# A minibinder at the helical surface of yeast PSF1

The starting design was a 68-residue, four-helix minibinder against the DNA replication complex GINS protein PSF1 of Saccharomyces cerevisiae. All structures and binding effects described here were computed, not measured.

Target sequence: MYGDLGNKLVLEAKRTKQLYARSNQDVNLPMYHEDIIRNILKEVSNLRKNTEYLKEQQQLGMLDDKVAKCQYFVTLLCMERNKRCLLAYQRLRTDILDSMAWNNNGLDLMSSITFSQQDTNNLSHQEQEYLKEYCDLITDLKSGDLVDIDLSGSLVPPSDVFIDVRVLKDAGEIQTEYGVFNLIKDSQFFVRQSDVERLIQQGYLQKI

Starting binder: GSPPERMVRAWLEDEAFHEMLRSESREQLEWYVFVMRDFVEYLEERGASEETVELYRRFLELLQRYAQ

Predicted structure:
């Protein structure tokens, strides 16, 4: 059945993320399933070839236009579902890598005593490169030239949360630390939650 | 059933497919509804089996639920 391999990847990744959240970092990423991903990409390629075949059959008059449109539509949805499964797999694994990097304070995780050679081998080349770059970024953020900042007392990312909001009622202009926003009904903004929390409570904005 | 019918039947209860629909734009979902409504009407006009028509009607109802 088309899509079964995508389900397998997503279910594994979801289980791993749940276990990581519960076990306080005792769960490592399982092996990156490059073989399964390659087979899903073959499935997508085969679905694309099928759409080309359906178009040819329609052009030759061998397939009713309505039937061809439905078969083409179903094939496109199969392809889209497979792509979203692959993206979800990558995102779930990256979320775990981000958490590992933050829990190790941006230090080179792959050099850590708690990160074995097998743990490194379970990551794709791209995941290894991502992890190194992300750890460097965290280190750069913590080593900024900021007077009298005690970084030893904070292991938590900044508390500022940015959210997408939709404007439900015209509310004029608001001024925030990050600029002036003109709140016109049905507009959408990416804004700091603390700047708009009262407007959400009052029904002018809706968190998306 | 035919390959399209088997896929549509599987998708009625497939959480990954429902998640895909949940993330689609309203414009895209309305196009999905348009395509499937047209096909259901075609099947009804051609006298397709009640089982086949009902399968695609259930799929249409699923798409409409997410398009609203």
């Amino acid at each position: 059945m088309y899509g079964d391999l995508g389900n397998k990847l997503v279910l594994e990744a979801k289980r791993t993320k749940q276990l990581y959240a519960r076990s306080n970092q005792d769960v490592n990423l399982p092996m990156y399933h490059e073989d399964i991903i390659r087979n899903i990409l073959k499935e997508v390629s085969n679905l694309r070839k099928n759409t080309e075949y359906l178009k040819e059959q329609q052009q030759l008059g061998m397939l009713d236009d309505k039937v061809a449109k439905c078969q083409y539509f179903v094939t496109l949805l199969c392809m889209e579902r497979n792509k979203r499964c692959l993206l979800a797999y990558q995102r779930l694994r990256t979320d775990i890598l981000d958490s590992m990097a933050w829990n190790n304070n941006g230090l080179d995780l792959m050099s850590s005593i708690t990160f074995s050679q097998q743990d490194t081998n379970n990551l794709s080349h791209q995941e290894q490169e991502y992890l190194k770059e992300y750890c460097d970024l965290i280190t750069d953020l913590k080593s900024g030239d900021l007077v009298d900042i005690d970084l030893s007392g904070s292991l938590v990312p900044p508390s500022d949360v940015f959210i997408d909001v939709r404007v439900l009622k015209d509310a004029g202009e608001i001024q925030t630390e990050y600029g002036v926003f003109n709140l016109i009904k049905d507009s959408q903004f990416f804004v700091r939650q603390s700047d708009v929390e009262r407007l959400i409570q009052q029904g002018y904005l809706q968190k998306i | 059933g035919s390959p399209p019918e088997r896929m549509v039947r599987a998708w009625l209860e497939d959480e990954a497919f429902h998640e895909m629909l949940r993330s689609e734009s309203r414009e895209q979902l309305e196009w999905y509804v348009f395509v499937m409504r047209d096909f259901v009407e075609y099947l009804e006009e051609r006298g397709a089996s009640e089982e086949t028509v009902e399968l695609y009607r259930r799929f249409l109802e699923l798409l409409q639920r997410y398009a609203q």

Binder helix 1 laid Met7 and Trp11 against target Val74 and Cys78. Helix 2 and its flanking loops met target Arg81 and Arg84, while helix 3 covered target Phe73 and reached Asp64, Lys66 and Val67. Each round was compared with the template, the best design up to that point.

## P4T

The predicted verdict on P4T was a slightly improved binder, which became the template. In helix 1, Thr4 kept proline's contact with target Val74 but gave up Gln71. Threonine restores a backbone NH, though the contacts did not explain the gain.

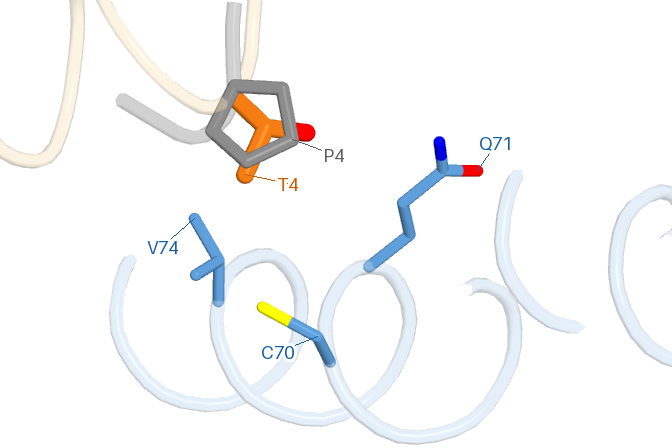
P4T beside target Gln71 and Val74, with the old side chain gray, the new orange and target residues blue. The close-ups each come from a single predicted structure, whose polar contacts are dashed; the text counts only contacts that most of the models share.

## T4G+R6E+W31F+F39Y

Predicted affinity fell steeply with T4G+R6E+W31F+F39Y. Binder Gly4 only grazed target Val74, and Glu6 held no partner. In helix 3, Phe31 lost target Phe73 and Tyr39 lost Lys66. Thinner packing was a plausible cause, but no replacement could be singled out.

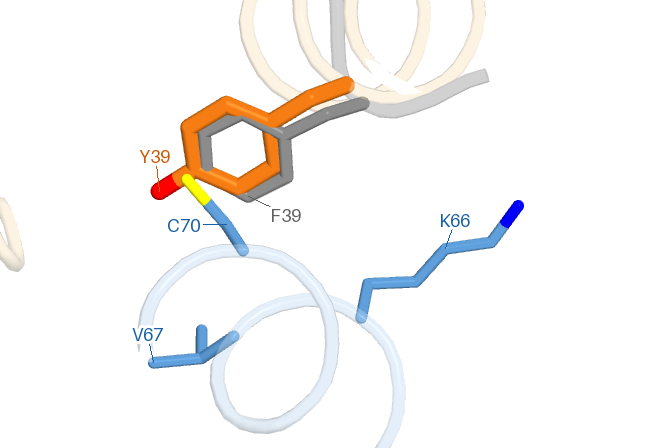
F39Y beside target Lys66, Val67 and Cys70.

## A16Y+Y32M+M36F+F59K

With A16Y+Y32M+M36F+F59K built in, the target was expected to find a far looser partner. No reliable pose emerged. Binder Ala16 had skimmed target Arg81, while Tyr32, Met36 and, marginally, Phe59 had faced the target's Phe73 and Leu77 patch, a hydrophobic setting probably unsuited to lysine.

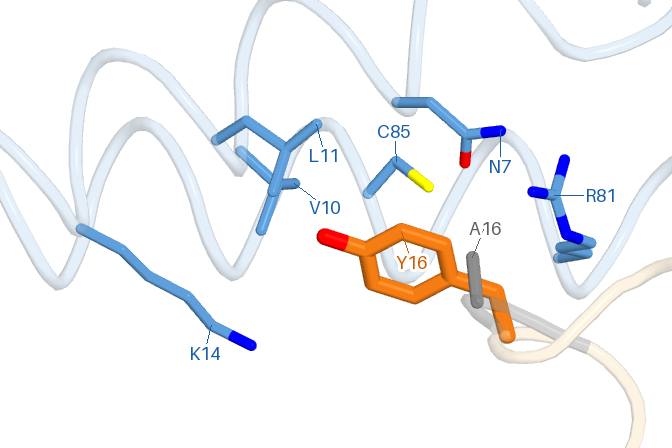
A16Y near target Asn7, Lys14 and Arg81.

## F17Y+M20W+S23Q+Y42H

F17Y+M20W+S23Q+Y42H left a much weaker predicted binder. Along helix 2, Tyr17 lost target Leu77, Trp20 lost Glu80, and Gln23 lacked serine's hydrogen bond to Arg84. Binder His42 still bonded to target Asp64 but left Val67. These losses may have added up.

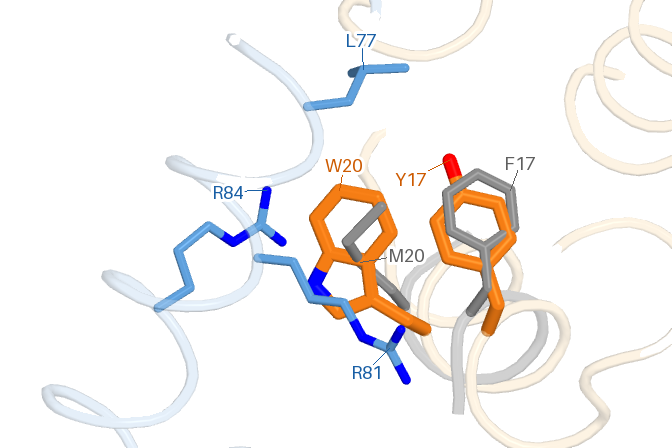
M20W and F17Y near target Leu77, Arg81 and Arg84, with the old binder overlaid on the new pose.

## A10M

A10M was computed to give a roughly equivalent binder and was set aside. The longer helix 1 side chain reached target Met1, where alanine had no lasting contact. Loss of binder Tyr42's hydrogen bond to target Asp64 may have offset this.

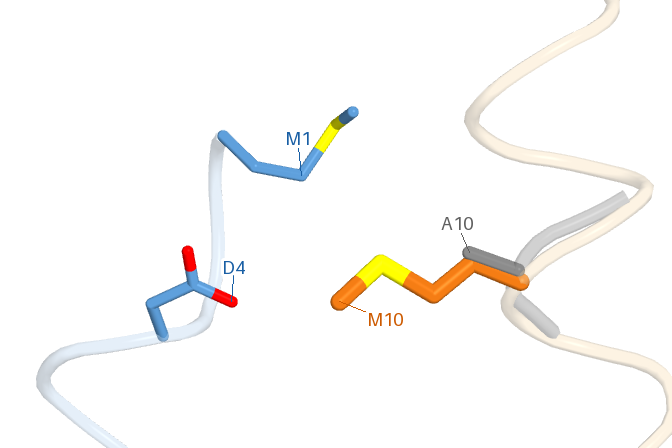
A10M beside target Met1 and Asp4.

## R6Y

Predicted affinity went down with R6Y. In helix 1, arginine had only brushed target Met1, whereas tyrosine lay against it and hydrogen-bonded to its backbone. Binder Met7 lost that same partner, suggesting an unfavorable trade.

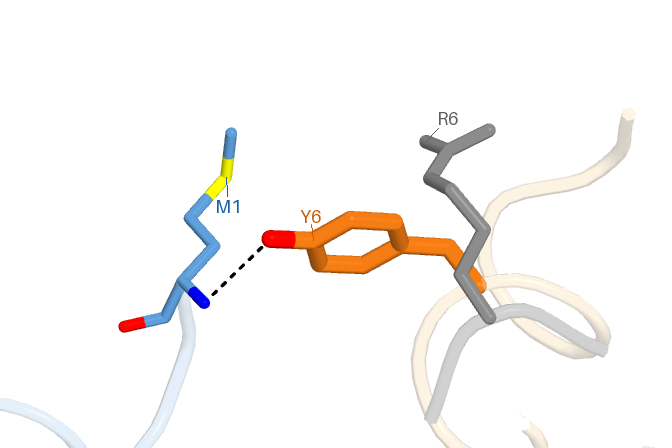
R6Y beside target Met1.

## Y42R

Introducing Y42R gave the target a far looser predicted partner, with no dependable pose. In helix 3, Tyr42 had hydrogen-bonded to target Asp64 and rested against Lys66 and Val67. Arginine could pair with aspartate in principle, but it lacks the aromatic ring and might repel the lysine.

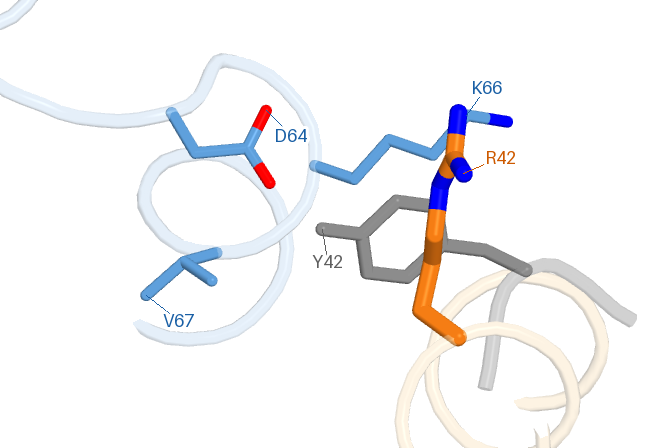
Y42R beside target Asp64, Lys66 and Val67.

## M20E+W31V+Y32I+F39M

M20E+W31V+Y32I+F39M made the modelled binder much weaker and its placement uncertain. Besides charging position 20 near target Glu80, it removed helix 3 rings that had covered target Cys70, Phe73 and Leu77. Either change could have contributed.

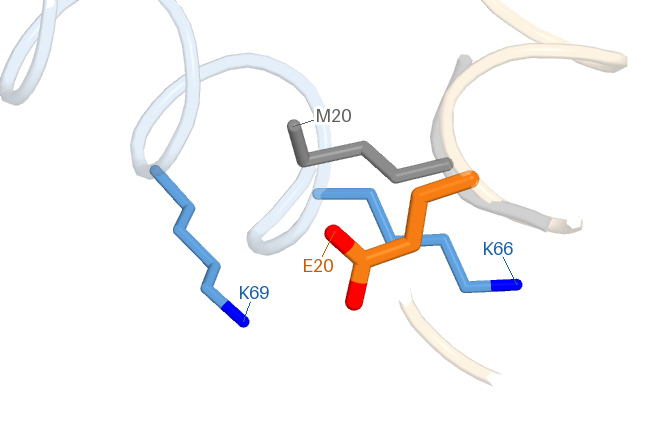
M20E with target Lys66 and Lys69, the old binder overlaid on the new pose.

## M20D

The computed verdict on M20D was an about equal binder, and the template stood. In helix 2, methionine had spanned target Glu80, Arg81 and Arg84; aspartate kept only Arg84, forming a salt bridge. Binder Phe17 and Ser23 lost contacts, perhaps cancelling the benefit.

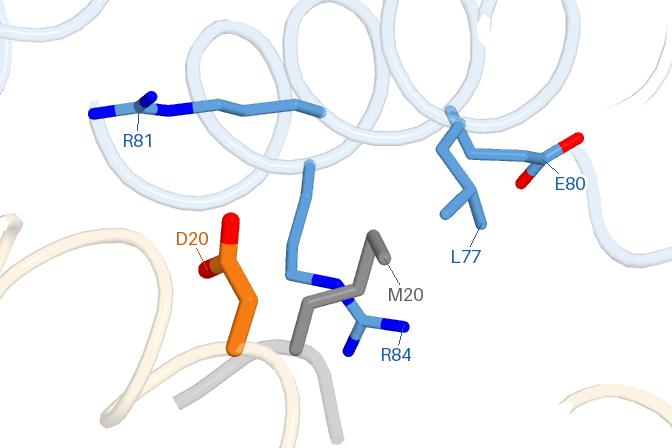
M20D among target Glu80, Arg81 and Arg84.

## F17Y+E19Y+V35Q+Y56L

Predicted affinity dropped sharply with F17Y+E19Y+V35Q+Y56L, and no trustworthy pose remained. Binder Glu19 had paired with target Lys14, while Phe17, Val35 and Tyr56 had touched target Leu77, Phe73 and Cys70, respectively. Both charge pairing and nonpolar fit may have suffered.

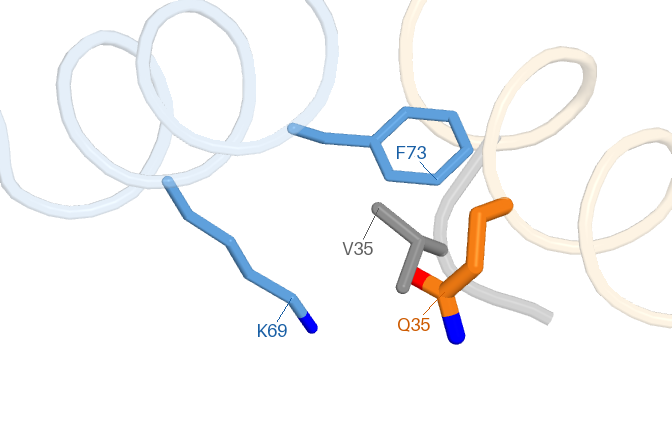
V35Q beside target Lys69 and Phe73.

## A16E

With A16E, the target was predicted to gain a tighter partner, and this became the template. In helix 2, alanine had scarcely reached the target. Glutamate lay against target Val10 and formed a salt bridge with Lys14, apparently using both its length and its charge.

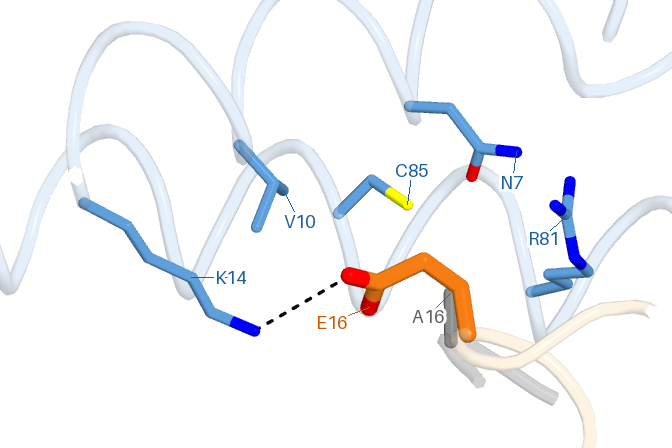
A16E near target Val10 and Lys14.

## S2N

S2N left an about equally good binder in the prediction and was not kept. Neither residue at this loop position held the target steadily. Binder Arg22 gained target Gln188 while binder Glu19 lost its salt bridge, shifts with no evident link to the replacement.

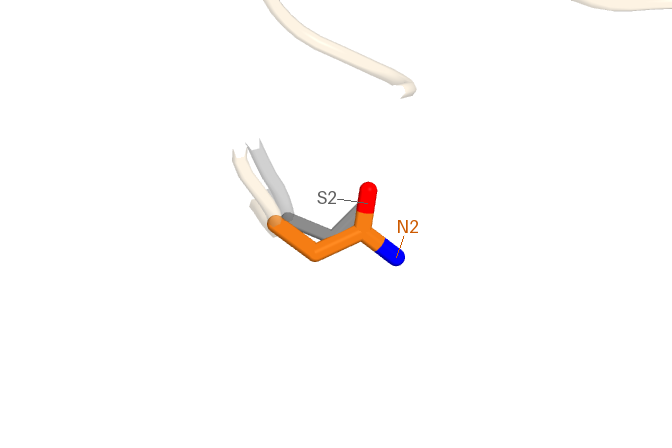
S2N, with the old binder overlaid on the new pose and no target residue close enough to draw.

## D14W+E19Y+Y32L+Y42K

The prediction for D14W+E19Y+Y32L+Y42K was a severely impaired binder without a credible pose. The acids that had paired with target Arg81 and Lys14 were gone, as were the tyrosines facing target Phe73 and Asp64. Their separate costs could not be resolved.

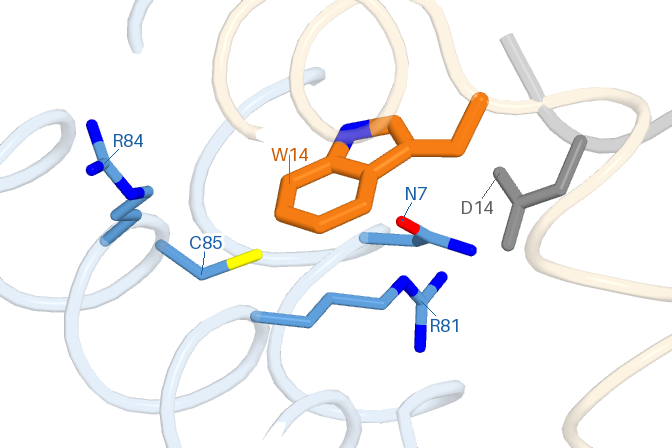
D14W near target Asn7, Arg81 and Arg84.

## V35I

Predicted affinity stayed about the same with V35I, so the template was unchanged. In helix 3, isoleucine met target Lys69 and Phe73 just as valine had, its extra carbon finding no new partner.

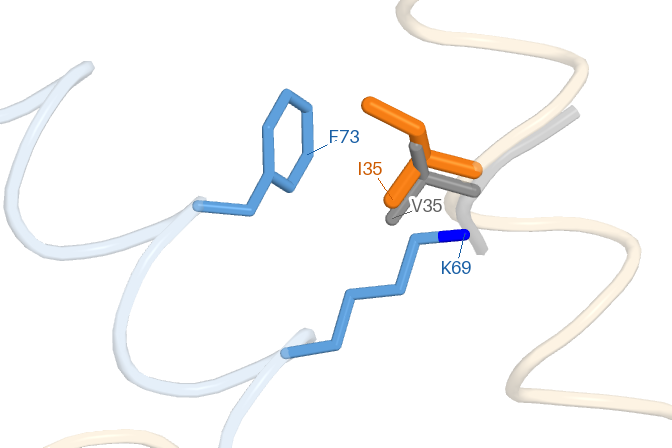
V35I beside target Lys69 and Phe73.

## L63F

Engineering in L63F offered the target an essentially unchanged partner in the model, and it was set aside. From helix 4, phenylalanine reached target Phe73, which leucine had not. The added aromatic contact seemed to count for little alone.

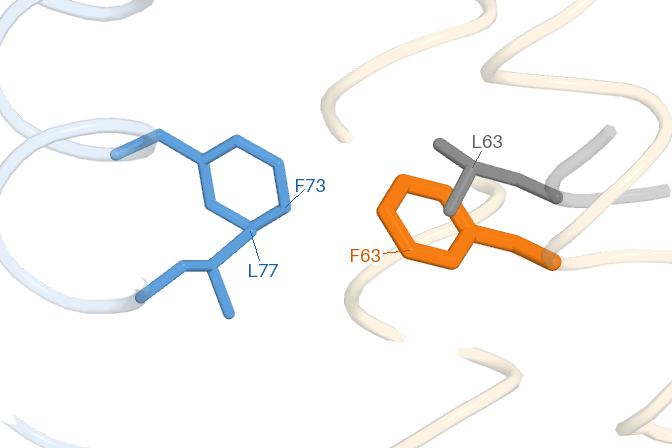
L63F near target Phe73 and Leu77.

## Y42L

Y42L left a far weaker predicted binder. Leucine retained target Lys66 but lost Val67 and the hydrogen bond to Asp64. Together with the arginine result, this suggested that the helix 3 site needed tyrosine's combination of a broad ring and a polar tip.

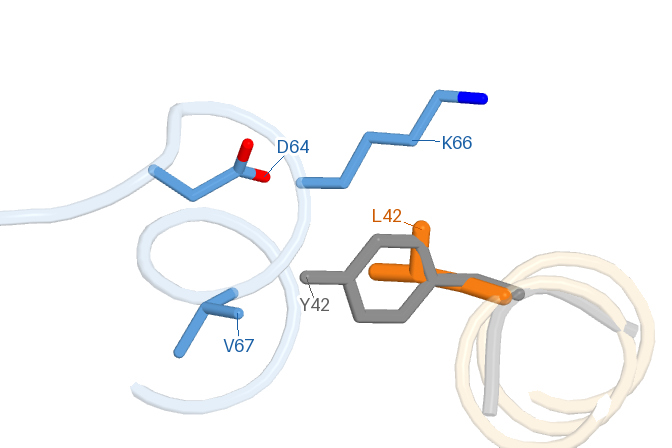
Y42L near target Asp64, Lys66 and Val67, with the old binder overlaid on the new pose.

## E16D

The computed verdict on E16D was an impaired binder. The shorter helix 2 acid paired with both target Lys14 and Arg81, but lost Val10. Binder Phe17 also lost its packing and Glu19 its salt bridge, so preserving charge apparently did not preserve fit.

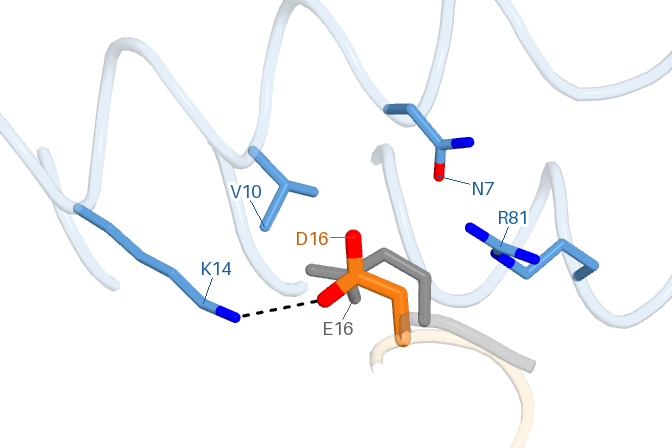
E16D among target Val10, Lys14 and Arg81.

## W11L+E16A+V35I+L63F

Predicted affinity rose with W11L+E16A+V35I+L63F, which became the template. Binder Leu11 kept target Cys78 but released Val74 and Leu77, while binder Thr4 gained target Gln71 and binder Val8 gained Val74. Binder Ala16 exchanged glutamate's contacts for a backbone hydrogen bond to target Asn7 and packing against Arg81. Binder Ile35 and Phe63 both met target Phe73.

V35I and L63F had each been neutral, and alanine had earlier trailed glutamate. The smaller Leu11 may have let helix 1 settle differently, but it was never tested alone, so the credit belonged to the combination.

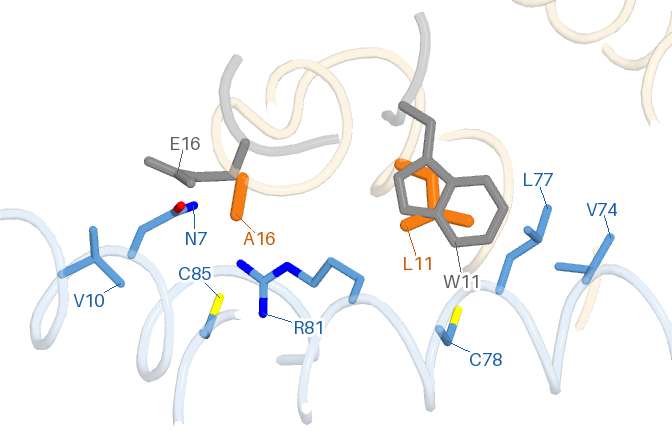
E16A and W11L near target Asn7, Val74, Cys78 and Arg81.

## L11Y

With L11Y installed, the target was expected to find a looser partner. Tyrosine kept target Cys78 and added Arg81, but binder Met7 lost Cys78 and binder Ala16 lost its bond to target Asn7. The larger ring may have disturbed its neighbors' seating.

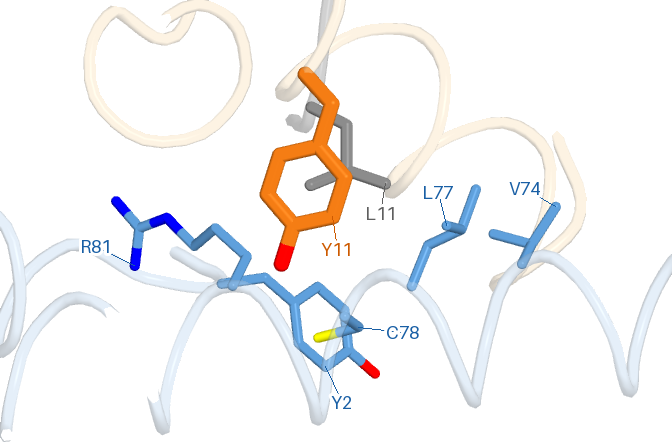
L11Y beside target Cys78 and Arg81.

## The resulting design and the target's preferences

The best design carried P4T+W11L+V35I+L63F. Its interface was modelled with confidence, and it was predicted to bind far better than the start.

Final binder: GSPTERMVRALLEDEAFHEMLRSESREQLEWYVFIMRDFVEYLEERGASEETVELYRRFLELFQRYAQ

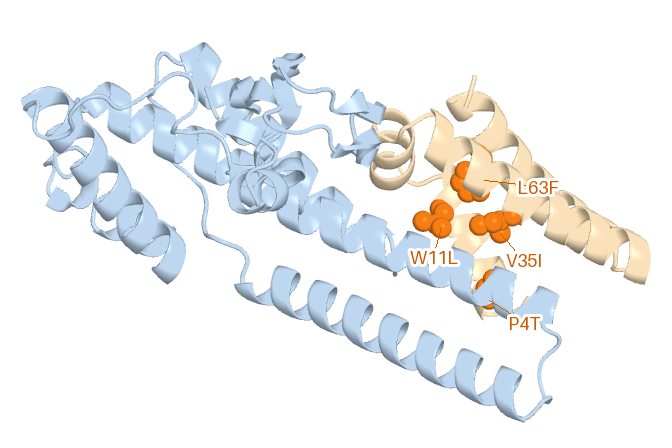
The final complex, with the target pale blue, the binder pale orange and side chains differing from the start as orange spheres.

The predictions most clearly favored tyrosine at binder position 42, bonding to target Asp64 and covering Lys66 and Val67. They also favored a hydrophobic face, built from binder Phe17, Tyr32, Ile35, Met36, Phe39, Tyr56, Phe59 and Phe63, over target Cys70, Phe73 and Leu77. Alongside it, the binder acids Asp14, Glu19 and Glu24 matched target Arg81, Lys14 and Arg84. Support for these two groups came mainly from contacts and combined replacements.

In helix 1, the models slightly preferred threonine to proline at position 4, and preferred leucine to tyrosine at 11. Position 16 suited glutamate in the Trp11 template, while alanine served in the final combination. The predictions argued against replacing Tyr42, stripping several interface rings or acids together, and adding a contact at the expense of a neighbor's.